# A minibinder against ATP synthase subunit delta

The surface this binder covers is a stretch of neighbouring helices, hydrophobic in the middle and edged with charged side chains. It belongs to ATP synthase subunit delta from Bacteroidota.

The target's sequence is: MSEIKVASRYAKSLLDLAIEKNVEKEVRNDMQLFADTLKANPELATVIKNPIISLDKKRNILSAIFEGKLQQVTYSFFNIMINKGRAAVLQGAAREFVNQYNVHNNINTVKVVSATPLTEISKEEIINRVKSVLGGEVILNASVDENLIGGIVLTIGDKQYDASIASKLSQLKKAFA

We start from this 63-residue minibinder, which lays its first helix along that surface: MSPNLTPEERRNERRLQAYIQGLDYLFYVEAQGDPELYRRAKAQVDAFLKRYNAAFDEEGKLQ

This is the structural model for those sequences.
Amino acid sequence: MSEIKVASRYAKSLLDLAIEKNVEKEVRNDMQLFADTLKANPELATVIKNPIISLDKKRNILSAIFEGKLQQVTYSFFNIMINKGRAAVLQGAAREFVNQYNVHNNINTVKVVSATPLTEISKEEIINRVKSVLGGEVILNASVDENLIGGIVLTIGDKQYDASIASKLSQLKKAFA
Amino acid sequence: MSPNLTPEERRNERRLQAYIQGLDYLFYVEAQGDPELYRRAKAQVDAFLKRYNAAFDEEGKLQ
Repeated sequence: MSEIKVASRYAKSLLDLAIEKNVEKEVRNDMQLFADTLKANPELATVIKNPIISLDKKRNILSAIFEGKLQQVTYSFFNIMINKGRAAVLQGAAREFVNQYNVHNNINTVKVVSATPLTEISKEEIINRVKSVLGGEVILNASVDENLIGGIVLTIGDKQYDASIASKLSQLKKAFA
Repeated sequence: MSPNLTPEERRNERRLQAYIQGLDYLFYVEAQGDPELYRRAKAQVDAFLKRYNAAFDEEGKLQ
């Protein structure tokens, strides 16, 4: 069983409960905070995955960082997974929860990498174009890579497009039709 | 573990444990490589969780 498939199924169980309790947005925010915290602090991610570190220490570390800041159901999920010896799955489960939440709510995340910073007008045009093709809400994450020559790179879900002009956004629309 | 969980929080925690226990069972069954056995096990787990959740939907009482 792949680690991603396992993480996805644990995330689904939490998402189902969160939806039933009408706290899915709050739990999504918790999972995003957890994922962002691990990305910003690679030593924390290493500690959580390290099988030599005791379960009690892992719980104490997460409590010190997150207690009082999360929905109780999120915190309970982390503790249950740690107690079962599955702390290493938590980072993947958090990412899968956010992905599944977005699918459930028809939210499309678009990553845009450009050679120079995008203007707010350009960002809005990209958002509107993606919205017209896919529907739903669009979250745009823009970044700059000065090594990029004369274009932009769009990433939607798992697919990546090297688009440089509005005409290539039209080609993207056909690819998703 | 927080000893100060409200009754609702405790109920949610127990439901999570049941979901995760059901998943762990299904991981075990899936590893045996029999798709029909997996389908039946999944149906049994889903039915159990549905009954279990219904028992918890009443005004904070556990069965």

Nothing here has been tested at the bench, so every structure and every change in binding is a model's prediction.

1. We begin with F27M, and predicted binding is essentially unchanged. The binder's phenylalanine lies against target M1, V6, R9 and Y10. Methionine keeps all but R9, so a flexible hydrophobic chain seems able to stand in for the ring. The starting design stays our reference.

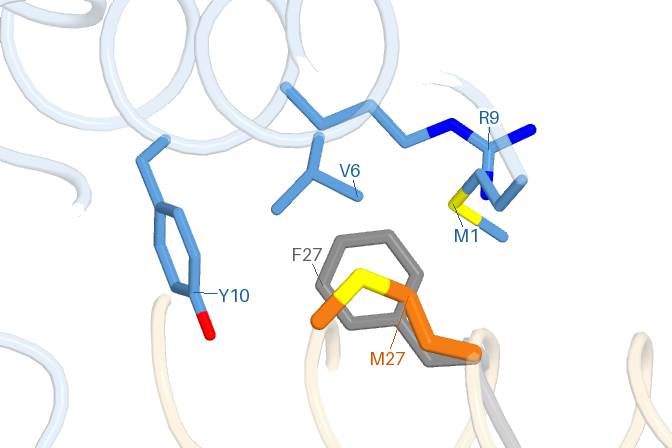
F27M is shown with the old side chain gray, the new one orange, and target M1, V6, R9 and Y10 blue. Dashes in these pictures mark polar contacts in a single prediction; the text goes by what most predictions agree on, which may be fewer bonds.

2. D24W is expected to hurt badly. The aspartate hydrogen-bonds to target Y10 and forms salt bridges with target K84 and R86. Tryptophan is bulky and uncharged, probably a poor match for this basic patch, and the binder can no longer be placed reliably. We keep aspartate.

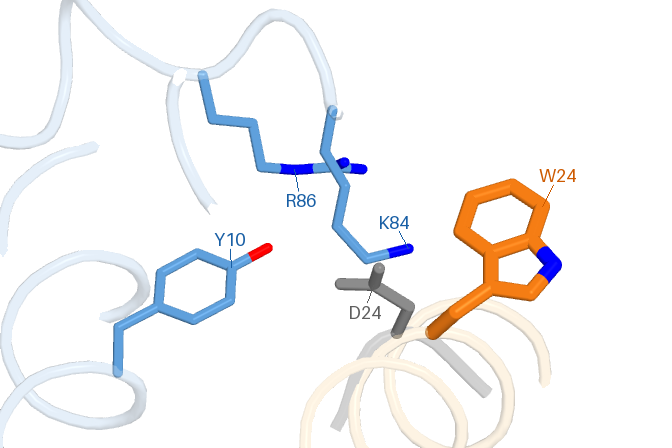
D24W is overlaid on the earlier pose beside target Y10, K84 and R86.

3. With Q17F, predicted binding stays about level. Glutamine and phenylalanine both rest against target I80, and the more hydrophobic ring finds no further partner. The replacement is not carried forward.

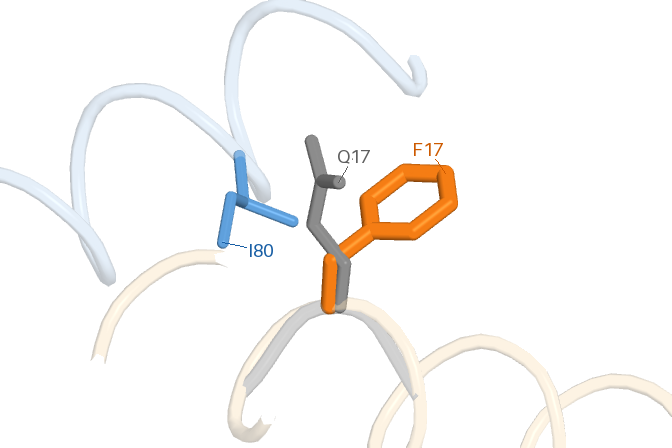
Q17F is shown beside target I80.

4. Next is L23Y, and predicted binding is reduced. Leucine sits against target R9 and Y10. Tyrosine may be too large for that space, although the variant's placement is too uncertain to show it. We set it aside.

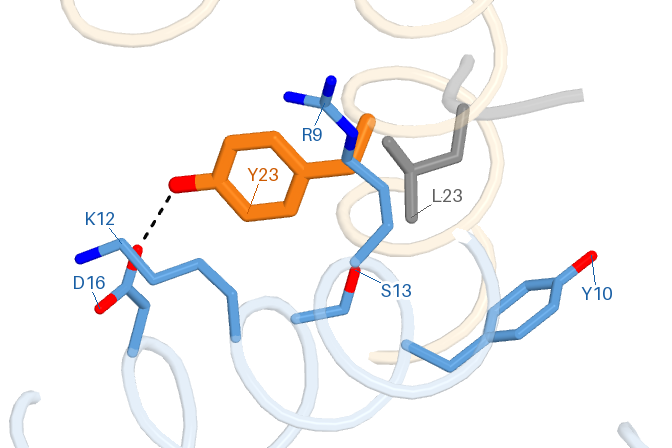
L23Y is shown with target R9, Y10, K12, S13 and D16.

5. E9R+L23Q is expected to hurt. Beforehand, binder E9 touches target Q72 and binder L23 meets target R9 and Y10; afterwards, there is no dependable pose. Either the charge reversal or the loss of a hydrophobic side chain could be responsible, and neither is kept.

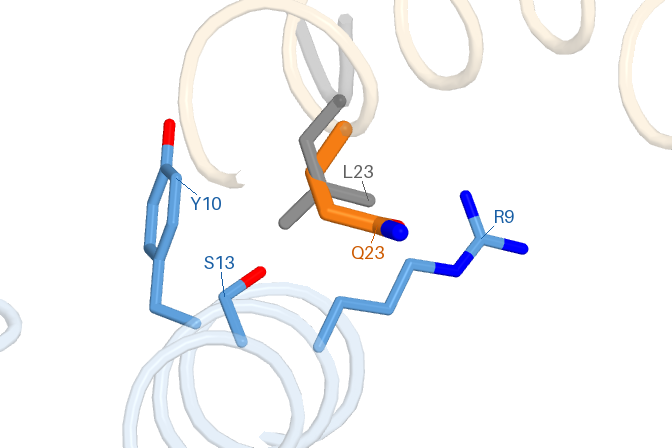
L23Q is shown with target R9, Y10 and S13.

6. With E13H+Q17E, predicted binding is improved. Histidine preserves the hydrogen bond to target S76 and also reaches target I80, which the new glutamate touches as glutamine did. Nearby, binder I20 gains contact with target M81. Fuller packing may explain the gain, but we cannot divide the credit. Both replacements enter the best design so far.

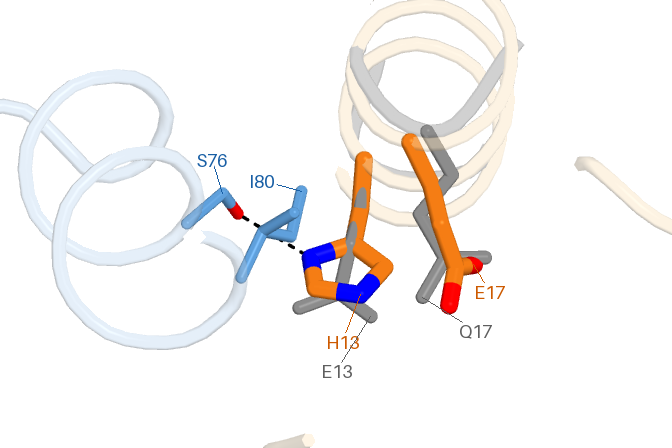
E13H+Q17E is shown with target S76 and I80.

7. L23V+F27M is expected to help. Valine keeps leucine's contacts with target R9 and Y10, while methionine holds target M1, V6 and Y10 but gives up R9. Since F27M alone made little difference earlier, the compact valine is the likelier contributor, though the two may work together. We carry both forward.

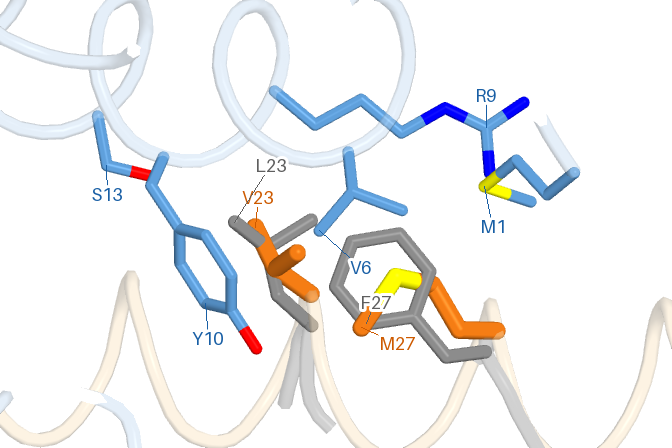
L23V+F27M is shown with target M1, V6, R9, Y10 and S13.

8. For D24W+E30Y, predicted binding is sharply reduced. The pair removes the aspartate that engages target Y10, K84 and R86, along with the glutamate that pairs with target R9, and no trustworthy pose emerges. D24W was damaging alone, so we learn little about E30Y. Both acids stay.

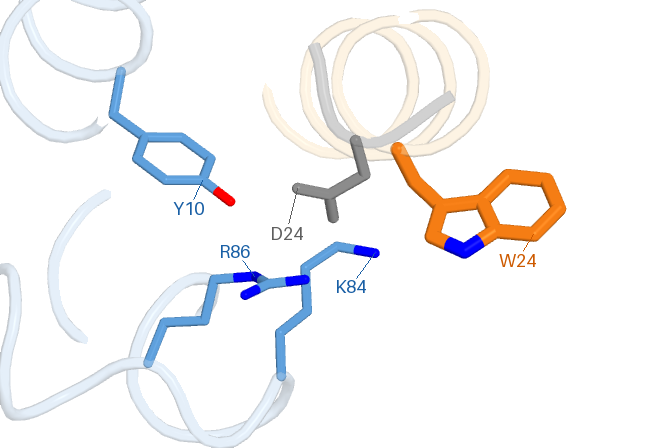
D24W is overlaid on the earlier pose with target Y10, K84 and R86.

9. E17F leaves predicted binding much the same. The ring keeps glutamate's contact with target I80 and extends to target K84, but the extra contact apparently adds little. The best design so far retains glutamate.

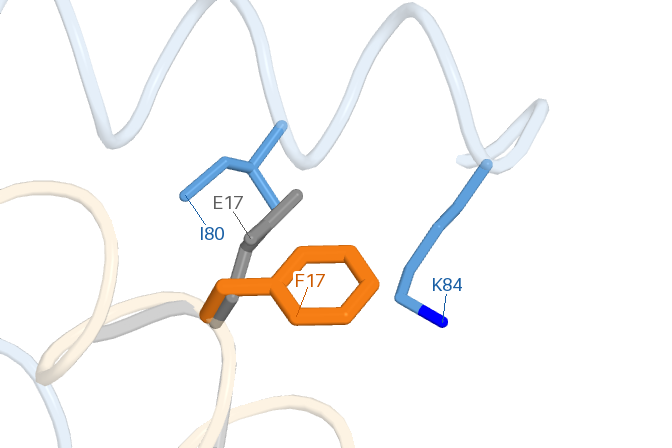
E17F is shown with target I80 and K84.

10. Now we take Y19S, which is expected to help. Tyrosine leans on target S13 and D16, whereas serine makes a hydrogen bond to S13. A small polar group may suit this edge better, even though binder R15 and L16 lose touch with target L17 in this model. Serine joins the best design so far.

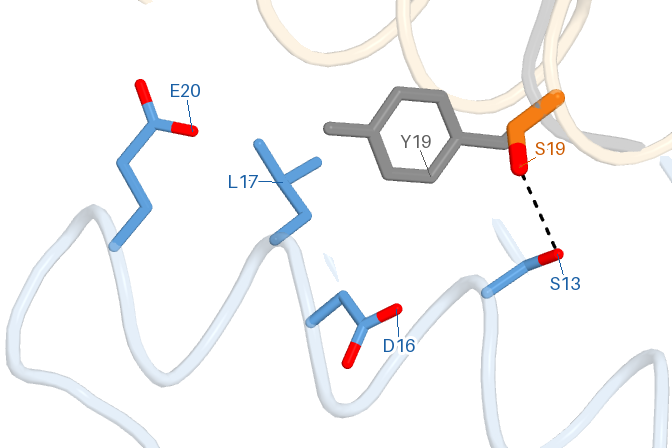
Y19S is shown with target S13, D16, L17 and E20.

11. H13L+D24M greatly reduces predicted binding. The hydrogen bonds to target S76 and Y10 disappear, as do the salt bridges to target K84 and R86. The binder is modelled in a different pose, with leucine against target Y161 and methionine against target I152 and A163. The lost polar groups probably help locate the helix, and we keep neither replacement.

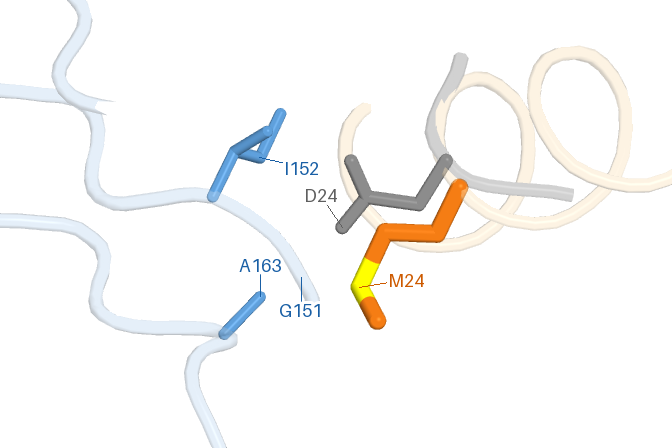
D24M is shown near target G151, I152 and A163, with the old binder overlaid on the new pose.

12. R15D+E17F is expected to hurt. Arginine pairs with target E20 but sits near the positive target K21; aspartate pairs with K21 instead. Position 17 still touches target I80. Because E17F was roughly neutral before, the likelier cost is R15D, perhaps because the new salt bridge does not make up for the old. We drop the pair.

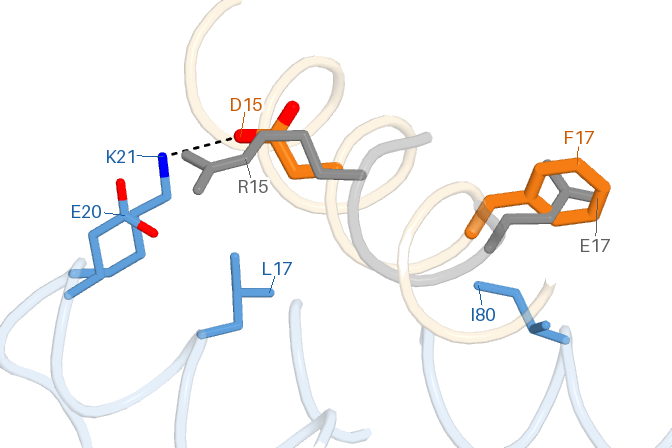
R15D+E17F is shown with target L17, E20, K21 and I80.

13. With E17F+Q44G, little change in binding is predicted. Phenylalanine again meets target I80, while position 44, on the binder's second helix, has no lasting contact with the target as either residue. The best design so far stands.

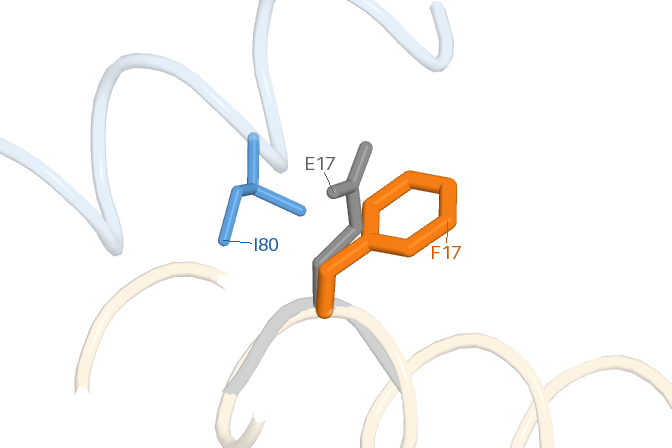
E17F is shown beside target I80.

14. E17L+V23L is expected to hurt severely, and is not kept. Glutamate touches target I80 and valine touches target R9 and Y10, but with the leucines the binder's position becomes uncertain. Crowding at 23 is possible, yet the starting design accommodates leucine there, so the contacts do not explain a loss this large.

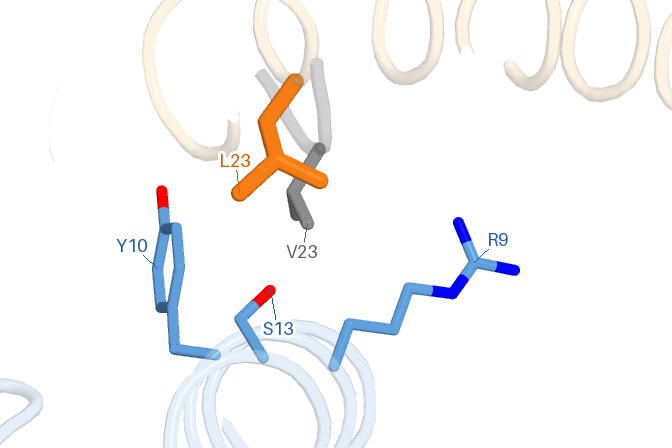
V23L is overlaid on the earlier pose with target R9, Y10 and S13.

15. Under M1H+L16I, predicted binding is reduced. Binder M1 only grazes target N79, and histidine finds no steady partner. Binder L16 nestles among target S13, L14, S76, F77 and I80; isoleucine keeps F77 and I80 but trades the rest for target L17 and V73. Binder S19 also loses its hydrogen bond. Branching nearer the backbone may shift the fit, though L16I is not tested alone. We keep neither.

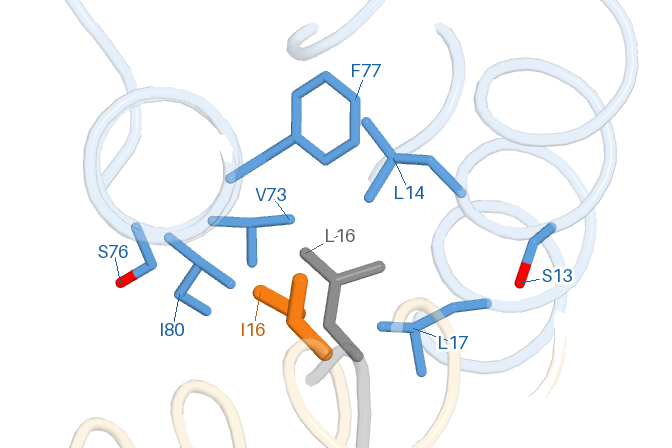
L16I is shown with target S13, L14, L17, V73, S76, F77 and I80.

16. F56L improves predicted binding. This position lies on the binder's second helix, and neither side chain makes consistent contact with the target. The contacts do not explain the gain, although an effect on the binder's own packing is conceivable. We keep the leucine.

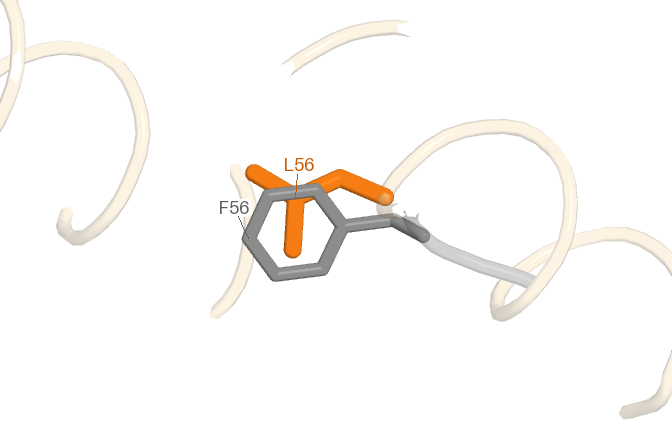
F56L is shown with no target residue near enough to draw.

The best design overall in this ranked series carries E13H+Q17E+Y19S+L23V+F27M+F56L. Its interface is modelled with confidence, and its predicted binding is far better than that of the start.

Its sequence is: MSPNLTPEERRNHRRLEASIQGVDYLMYVEAQGDPELYRRAKAQVDAFLKRYNAALDEEGKLQ

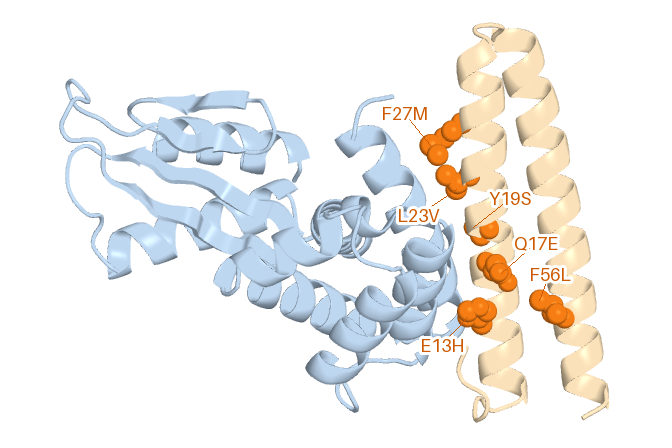
The whole final complex is shown with the target pale blue, the binder pale orange, and side chains that differ from the start as orange spheres.

So what does this target want from a binder? The predictions favor a helix with a hydrophobic centre: leucine at 16 and isoleucine at 20, the latter never varied, against target F77 and I80. Beside them they favor aspartate at 24, facing target Y10, K84 and R86. Every variant that replaces it with a hydrophobic residue fares far worse.

Around that centre, they favor histidine at 13 for target S76 and I80, arginine at 15 for target E20, a small hydroxyl at 19 for target S13, and compact valine at 23 for target R9 and Y10. Of these, only the serine is tested alone. Position 27 accepts methionine or phenylalanine, and leucine is preferred at 56, away from the interface.

The predictions argue against tyrosine at 19 or 23 and, less directly, against isoleucine at 16 or aspartate at 15. A ring at 17 is tolerated, but it brings no expected gain.